# Recognition of an Anaerolineae response regulator by a nanobody

The target is a response regulator transcription factor from Anaerolineae, and the sequence shown may be just one of its domains. The binding site is largely helical, bordered by strand and loop residues, and mixes hydrophobic and charged side chains.

Target sequence: MQLQIAFETKQQSPLSSREWDILLLLAEDYSNAQIARHLVISQHTVKVHLRHIFEKLEAQSRLGVVLLALRRGWLTLV

Starting nanobody (VHH, 114 residues): DVQLQESGGGLVQAGGSLRLSCAASGSISNLVMVGWWRQAPGKEREFVARIIGGRNEFLADSVKGRFTISIDSAENTLALQMNRLKPEDTAVYYCFAIRGRDYWGQGTQVTVSS

A model of the two together, with the target as the first chain:
């Protein structure tokens, strides 16, 4: 079963525009390589952004980031 | 599944304009990413432009200032306005979307003659 997400505006988020783009692809269960390919950046850059997202959201995992985003209303299940 | 259908390709002289459209089978506003890639003969597919989350536009350096990407919510289409076309823009243009997986259109040919 794959999570289907409708997204909201990011006005209540501490994330930068680039970090938000990565969060949206992360929530689609994309690997770092897939995220890098779709954003046309290096995998190293993706990892750096993910570390910053984890720090900003005080999250411990990719699942934690997605669950926090859902709880905060940045994403909604459809 | 998301079905994507491109239109608007054709032959145009250098300096001219074309507008590509991509129709989506579901609500395009709910797609995580929509965009355009292109493939010239003998080359790998290259990024042209995208919109993430319905808002965050980004265009490749080679097309900035000449191309504009937009979503028409009323028509449920993704558009690529291509101005001041160059022969180097000649390619098959593919509509692309993400929702749980990658979806691609069949492509539309754009040919820019000198």
């Amino acid at each position: 079963m794959q999570l289907q997400i409708a997204f909201e505006t990011k006005q209540q988020s501490p994330l930068s525009s680039r970090e938000w783009d990565i969060l949206l692809l992360l929530a689609e269960d994309y690997s770092n390589a897939q995220i890098a390919r779709h954003l046309v950046i290096s995998q190293h850059t993706v990892k750096v952004h993910l570390r910053h997202i984890f720090e900003k959201l005080e999250a411990q995992s990719r699942l934690g980031v997605v669950l926090l985003a859902l709880r905060r209303g940045w994403l909604t299940l459809v | 599944d998301v079905q994507l259908q491109e239109s608007g390709g054709g032959l145009v002289q250098a300096g001219g304009s074309l507008r590509l459209s991509c129709a989506a089978s579901g609500s395009i506003s709910n797609l995580v990413m929509v965009g355009w890639w292109r493939q010239a003969p003998g080359k790998e597919r290259e990024f042209v432009a995208r919109i993430i989350g319905g808002r965050n536009e980004f265009l490749a350096d080679s097309v900035k200032g000449r191309f504009t990407i937009s979503i028409d919510s009323a028509e449920n289409t993704l558009a690529l306005q291509m101005n001041r076309l160059k022969p180097e823009d000649t390619a098959v243009y593919y509509c692309f979307a993400i929702r749980g997986r990658d979806y691609w259109g069949q492509g539309t040919q754009v040919t820019v003659s000198s």

Numbering is sequential along each chain and follows no antibody scheme. At the outset, the binder's CDR1 rests on target F7, L24, L25, E28 and H38. Its CDR2 meets target T9, D21, L24 and L39, its CDR3 engages target E28, Y30, R37 and H38, and its framework residue F47 lies against target V40.

Each round mutates the parent sequence, the best design so far, and is compared with it. All structures and changes in binding come from computation, and none has been checked by experiment.

## Round 1: N30→I/V32→W

Were the binder to take on N30→I/V32→W, the predicted result would be weaker binding. In CDR1, N30 has no stable contact, while V32 fits against target F7, L24 and E28. The variant cannot be placed reliably on the target and is dropped. Tryptophan may be too large for the valine's space, though the two mutations are not tested separately.

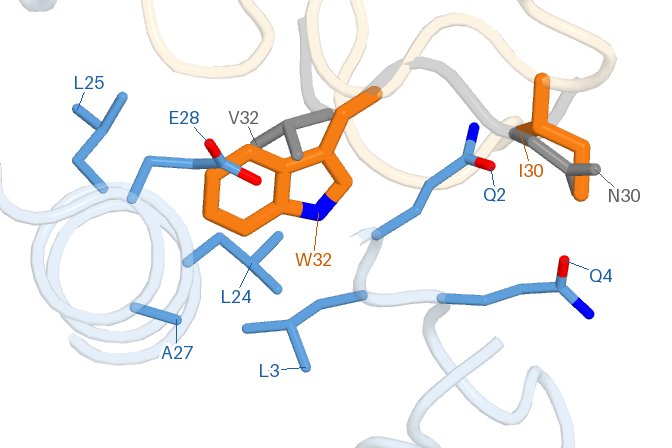
V32→W and N30→I are shown with old side chains in gray, new ones in orange, and target residues including L24, L25 and E28 in blue. Each close-up shows one of several predicted models, with close polar atoms joined by dashes; the text follows the consensus of the predictions, so the two can differ.

## Round 2: I98→L

The I98→L variant's affinity is estimated to be lower than that of the parent sequence. I98, in CDR3, lies against target Y30 and H38, and with leucine no dependable binding mode emerges. Because the two residues are isomers, the result suggests that shape matters here, perhaps through branching at the β-carbon. Isoleucine stays.

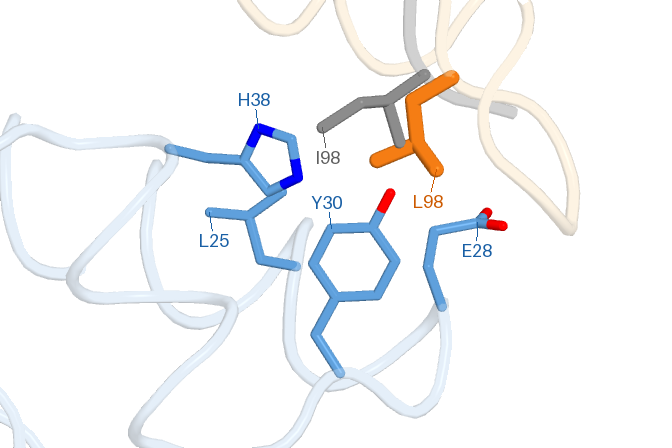
I98→L is shown beside target L25, E28, Y30 and H38.

## Round 3: M33→L/I98→F

M33→L/I98→F is predicted to make binding weaker. Binder M33 contacts target L25 and H38, and binder I98 shares that histidine while also meeting target Y30. The variant's position is uncertain, and it is set aside. Either a branched leucine replacing flexible methionine or a bulky ring at 98 could spoil the fit around the histidine.

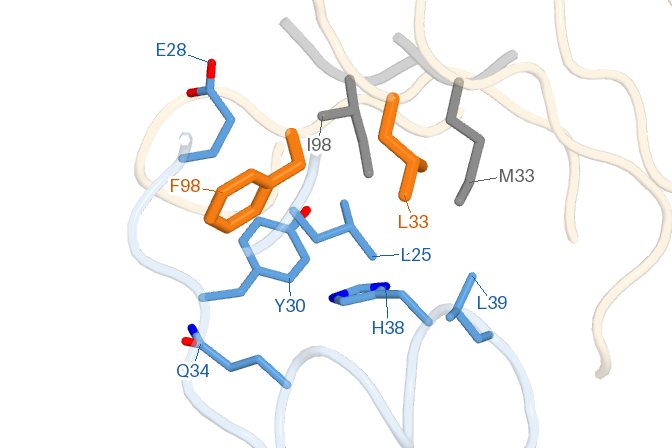
I98→F and M33→L are shown near target L25, Y30, H38 and L39.

## Round 4: R55→L

In the R55→L variant, the modelled interaction with the target is about as strong as before. The CDR2 arginine rests against target T9, whereas leucine only grazes target F7. Neither that contact nor the positive charge seems to contribute much in this setting, and the parent sequence is retained.

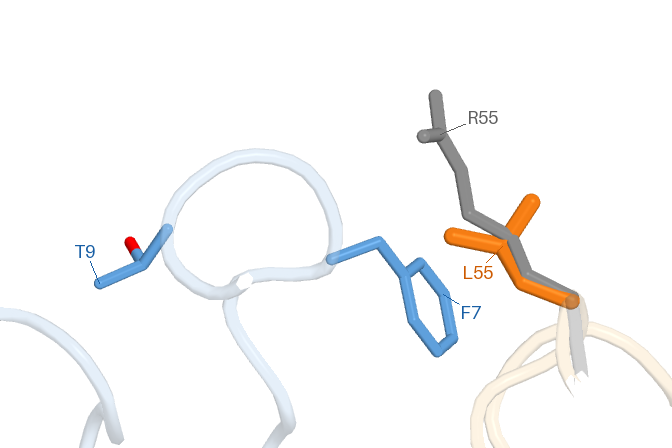
R55→L is shown with target F7 and T9.

## Round 5: N30→S/I98→V

In the presence of N30→S/I98→V, predicted binding appears enhanced. Binder S30 brushes target I5, where asparagine had no regular partner. Binder V98 keeps the contact with target Y30 but gives up H38, and elsewhere binder N56 gains a hydrogen bond to target S17.

Valine preserves β-branching with less bulk, which may let the binder settle more comfortably and would agree with rounds 2 and 3. Neither mutation can be credited alone, and both enter the parent sequence.

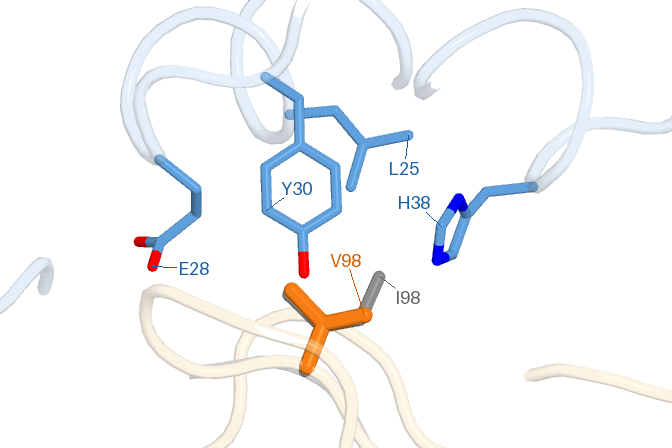
I98→V is shown beside target L25, E28, Y30 and H38.

## Round 6: D102→A

Taken alone, the D102→A variant may well bind far less tightly than the parent sequence, according to the prediction. D102, in CDR3, hydrogen-bonds to target Y30 and H38, lies against that histidine, and also makes a backbone hydrogen bond to the tyrosine. Alanine removes the carboxylate, and no credible complex remains. The aspartate is probably a polar anchor and is kept.

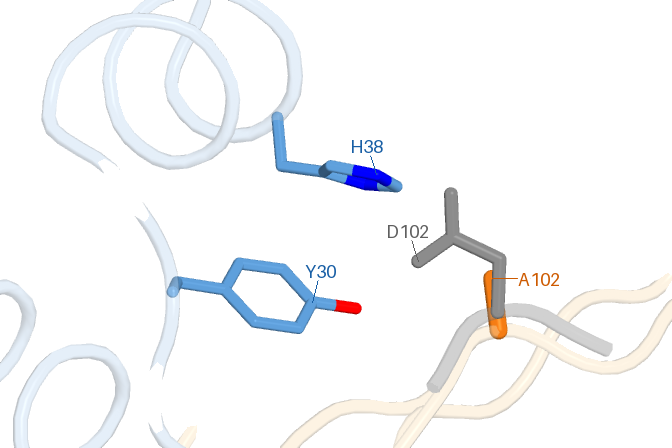
D102→A is shown with target Y30 and H38.

## Round 7: G54→R

Were the binder to take on G54→R, little change in binding would be expected. The CDR2 glycine scarcely reaches target F7, whereas arginine lies against it and hydrogen-bonds to its backbone. These added contacts do not explain the neutral result, although the cost of ordering a long side chain may offset them. The parent sequence is unchanged.

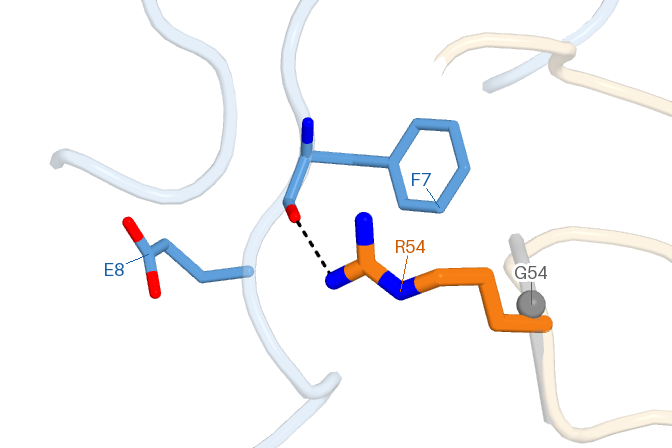
G54→R is shown with target F7 and E8.

## Round 8: R50→Q/R55→E/N56→D

The R50→Q/R55→E/N56→D variant's affinity is estimated to be higher than that of the parent sequence. Binder R50 touches target L39 but sits near the like charge of target R18, while neutral Q50 hydrogen-bonds to the backbone of target H38. Binder E55 and D56 both form salt bridges with target K10, replacing the arginine's contact with target T9 and the asparagine's hydrogen bonds to target S17 and D21. Binder I52 and F58 also gain contacts with target L39 and R18, respectively.

A more acidic CDR2 plausibly suits these basic neighbours, even though binder D56 now lies against the negative target D21. All three mutations are carried forward, with their individual shares unknown.

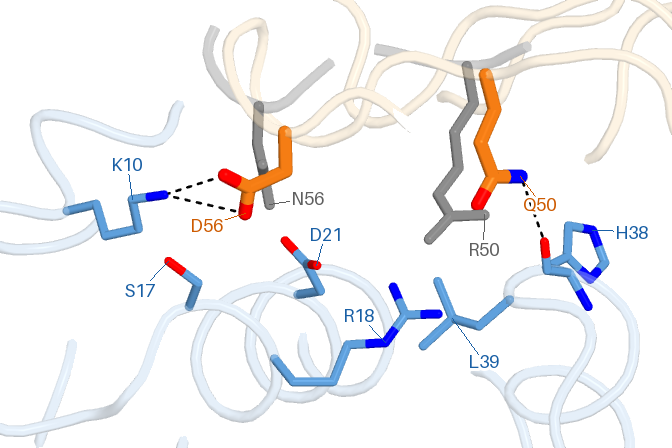
N56→D and R50→Q are shown among target K10, S17, R18, D21, H38 and L39.

## Round 9: D56→E/R101→F

D56→E/R101→F makes computed binding weaker. The longer E56 keeps the salt bridge to target K10 and adds a hydrogen bond to target S17, but remains near the charge of target D21. In CDR3, F101 only skims target Y30, where arginine made a backbone hydrogen bond. Binder I52 also loses target L39, and binder E55 loses its salt bridge. Either mutation could be responsible, and neither is kept.

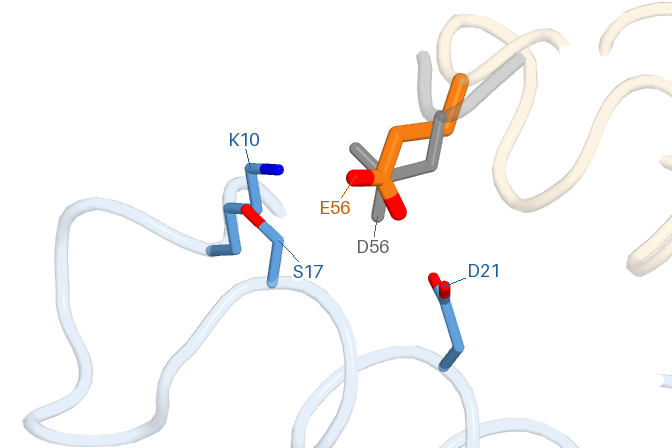
D56→E is shown with target K10, S17 and D21.

## Round 10: S30→A

In the S30→A variant, the predicted interaction is essentially preserved. Neither side chain holds a lasting contact with the target in this background, so the hydroxyl at this CDR1 position appears dispensable. With nothing gained, serine stays.

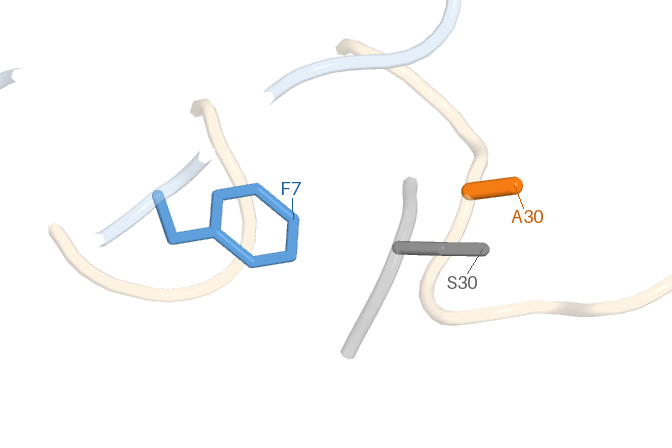
S30→A is shown with target F7.

## Round 11: G53→S/G100→W/R101→Q

In the presence of G53→S/G100→W/R101→Q, modelled binding appears diminished. Binder position 53 makes only glancing contacts before and after. W100 adds packing against target L3, I5 and E28, and the backbone hydrogen bonds from binder positions 100 and 101 survive.

However, binder V32 loses target L24, binder I52 loses target L39, and binder E55 loses its salt bridge to target K10. Accommodating the new side chains may shift the binder at the expense of established contacts. The variant is discarded.

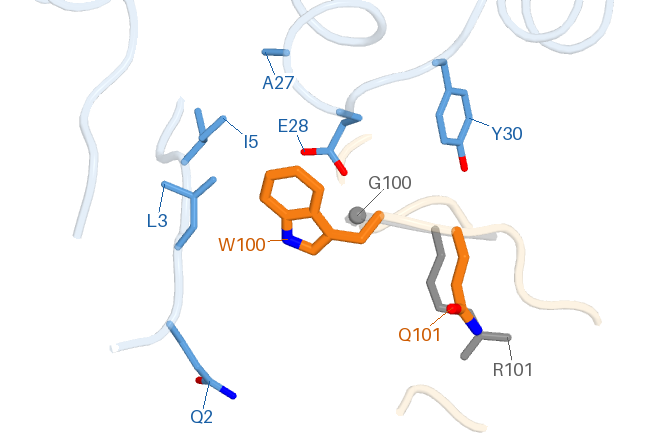
G100→W and R101→Q are shown near target L3, I5, E28 and Y30.

## Round 12: G53→V/F58→D/R99→N

The G53→V/F58→D/R99→N variant may well bind much less tightly than the parent sequence, as modelled. Binder G53 lightly touches target F7 and L24, R99 does the same with target Q4 and E28, and binder F58 lies against target R18. The variant has no reliable placement and is dropped. Crowding at 53 or loss of the aromatic surface at 58 could contribute, but the causes cannot be separated.

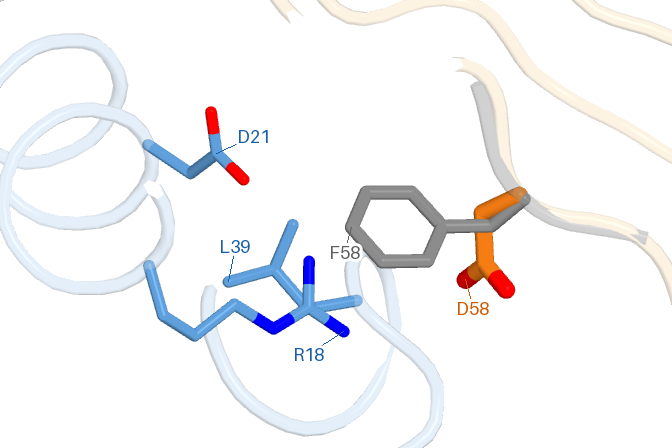
F58→D is laid onto the earlier design's pose beside target R18, D21 and L39.

## Round 13: F96→K

Were the binder to take on F96→K, the predicted result would be a large loss of binding. F96, at the base of CDR3, rests against target H38, and the lysine variant finds no convincing position. Replacing a flat ring with a flexible cation probably removes packing and puts a charge where it is poorly solvated. Phenylalanine is retained.

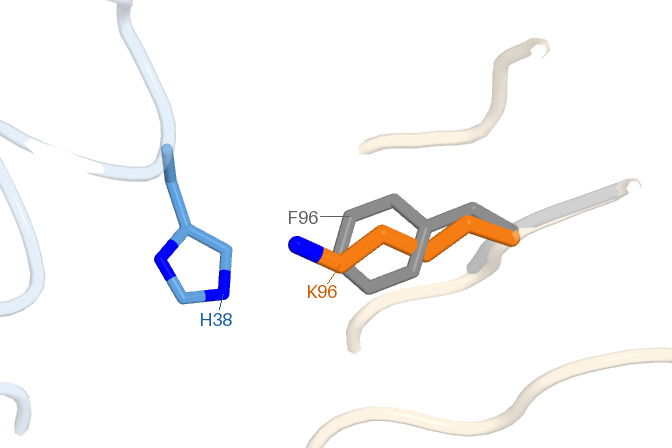
F96→K is laid onto the earlier design's pose beside target H38.

## Round 14: I52→L/G53→Y/F96→Y

The I52→L/G53→Y/F96→Y variant's affinity is estimated to be far below that of the parent sequence. Binder I52 meets target D21 and L39, G53 grazes target F7 and L24, and binder F96 meets target H38. No trustworthy complex emerges, and the variant is rejected. Tyrosine in place of glycine is the largest steric change, but the two conservative mutations may also matter.

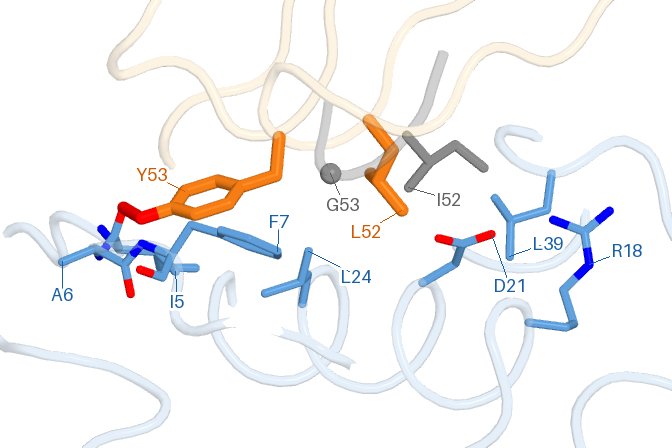
G53→Y and I52→L are shown near target F7, D21, L24 and L39.

## Round 15: R101→L

R101→L is expected to make binding weaker. Leucine keeps only a faint contact with target Y30, and both binder positions 101 and 102 lose their backbone hydrogen bonds to it. A new contact between binder W37 and target V40 evidently does not compensate. Arginine may help hold the CDR3 backbone in a suitable shape, and it stays.

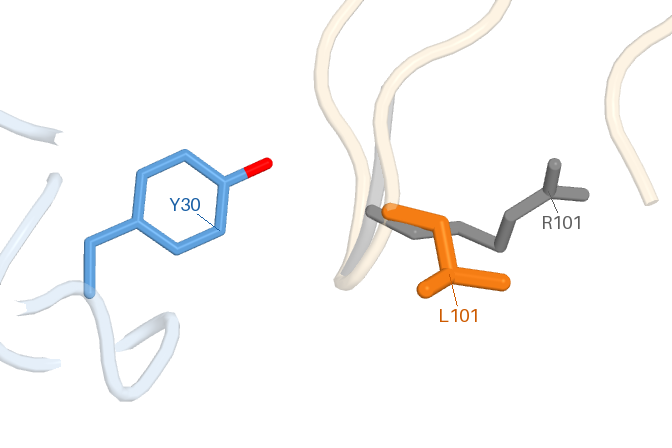
R101→L is shown with target Y30.

## Round 16: S30→Q/L31→G/G100→N

In the S30→Q/L31→G/G100→N variant, the computed interaction is greatly weakened. Binder S30 has no consistent partner, L31 just reaches target F7, and binder G100 makes a backbone hydrogen bond to target E28. The variant cannot be positioned with confidence and is dropped. Glycine at 31 might loosen CDR1, or a side chain at 100 might distort CDR3.

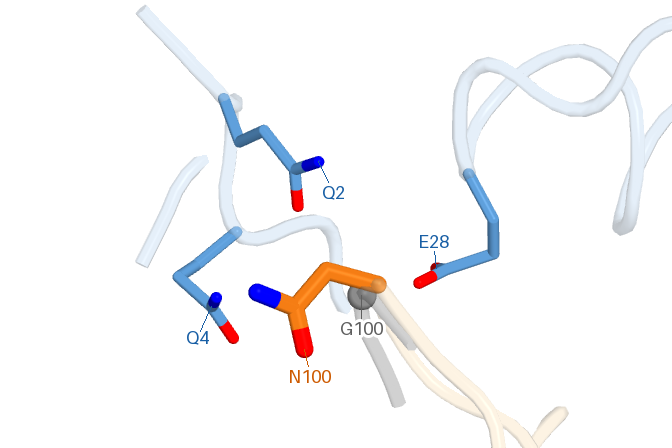
G100→N is laid onto the earlier design's pose beside target Q2, Q4 and E28.

## Round 17: G54→R

In the presence of G54→R, predicted binding now appears enhanced. As in round 7, arginine turns a marginal contact with target F7 into packing and a hydrogen bond to its backbone. Binder V32 also gains contact with that ring, while binder E55 settles against target T9 and trades its salt bridge with target K10 for a hydrogen bond to the lysine's backbone. Binder R101 loses its backbone hydrogen bond to target Y30.

Only the mutations of round 8 distinguish the two tests, so the arginine's value depends on its neighbours. It may be better accommodated in a loop that has become acidic. G54→R joins the parent sequence.

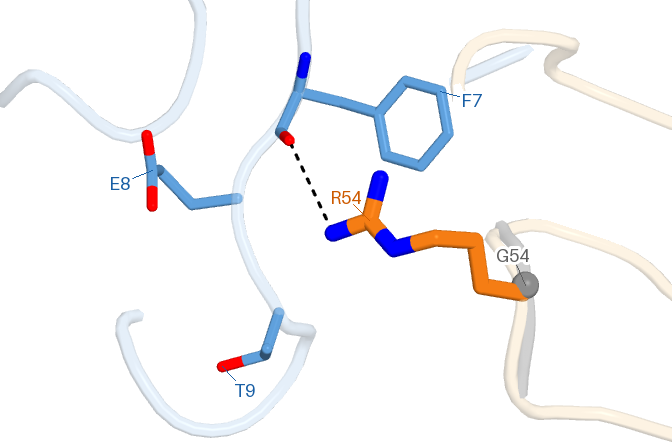
G54→R is shown with target F7, E8 and T9.

## Round 18: S29→L/E55→R/F58→G

By prediction, the S29→L/E55→R/F58→G variant may well bind less tightly than the parent sequence. Binder position 29 loses a slight contact with target F7. R55 merely brushes target F7 and S17, where glutamate held target T9 and K10, and glycine at 58 gives up the packing against target R18. Binder R54 loses its hydrogen bond, although binder R101 regains its own. A loosened CDR2 is a plausible cause, and the mutations are not kept.

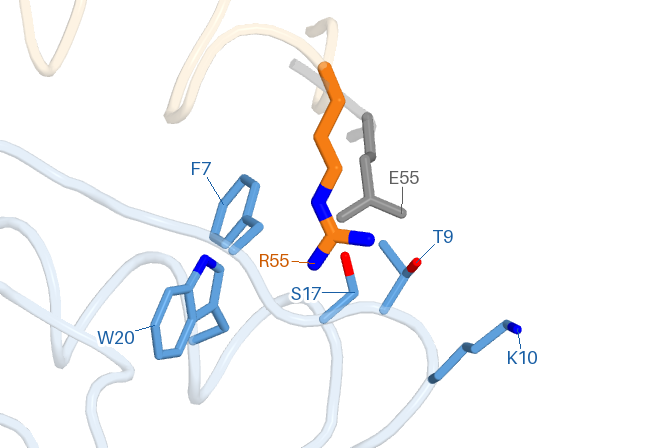
E55→R is shown among target F7, T9, K10, S17 and W20.

## Round 19: E55→Q

Were the binder to take on E55→Q, a loss of affinity would be expected. Glutamine makes only light contact with target T9 and K10 and lacks the glutamate's hydrogen bond to the lysine's backbone. The bond from binder R54 to target F7 disappears too. Since the two side chains are nearly the same size, the negative charge probably helps organize this version of the loop. Glutamate is retained.

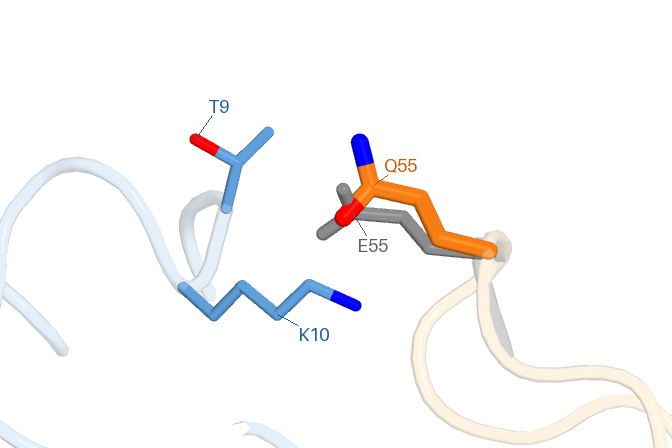
E55→Q is shown with target T9 and K10.

## What the target wants from a binder

The best design is that of round 17, carrying N30→S/R50→Q/G54→R/R55→E/N56→D/I98→V. It is predicted to bind far better than the starting nanobody, and its interface is modelled with confidence.

Final sequence: DVQLQESGGGLVQAGGSLRLSCAASGSISSLVMVGWWRQAPGKEREFVAQIIGREDEFLADSVKGRFTISIDSAENTLALQMNRLKPEDTAVYYCFAVRGRDYWGQGTQVTVSS

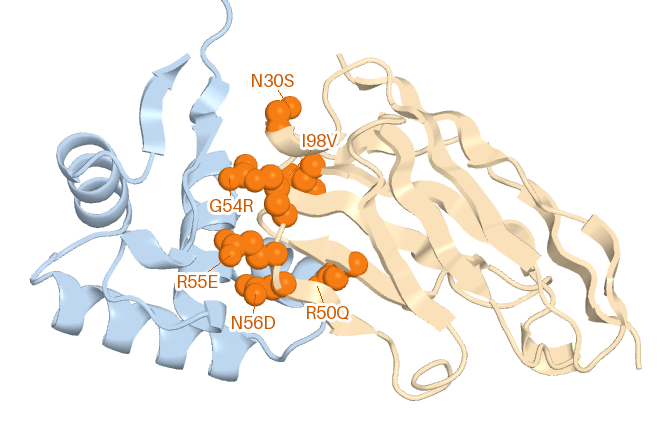
The whole final complex is shown with the target in pale blue, the binder in pale orange, and side chains that differ from the start as orange spheres.

Around target Y30 and H38, the predictions favor a closely fitted CDR3, with aspartate at 102 for hydrogen bonding, phenylalanine at 96 for packing, and a small β-branched residue at 98. Glycine at 100 and arginine at 101 are best left in place. Binder V32, M33, F47 and I52 supply further packing, although none is tested by a single mutation.

Along target F7, T9, K10 and R18, the predictions favor a CDR2 whose charges work together. Neutral glutamine at 50 avoids a like charge, acidic residues at 55 and 56 face the target's lysine, and phenylalanine at 58 rests on its arginine. In that setting, arginine at 54 usefully engages target F7.

The predictions argue against removing the carboxylate at binder position 102 or 55, placing lysine at 96, or using leucine at 98 or 101. Larger residues at 32, 53 and 100, and loss of the ring at 58, also accompany weaker predicted binding, though only alongside other mutations. A new contact is most likely to help when the existing packing survives it.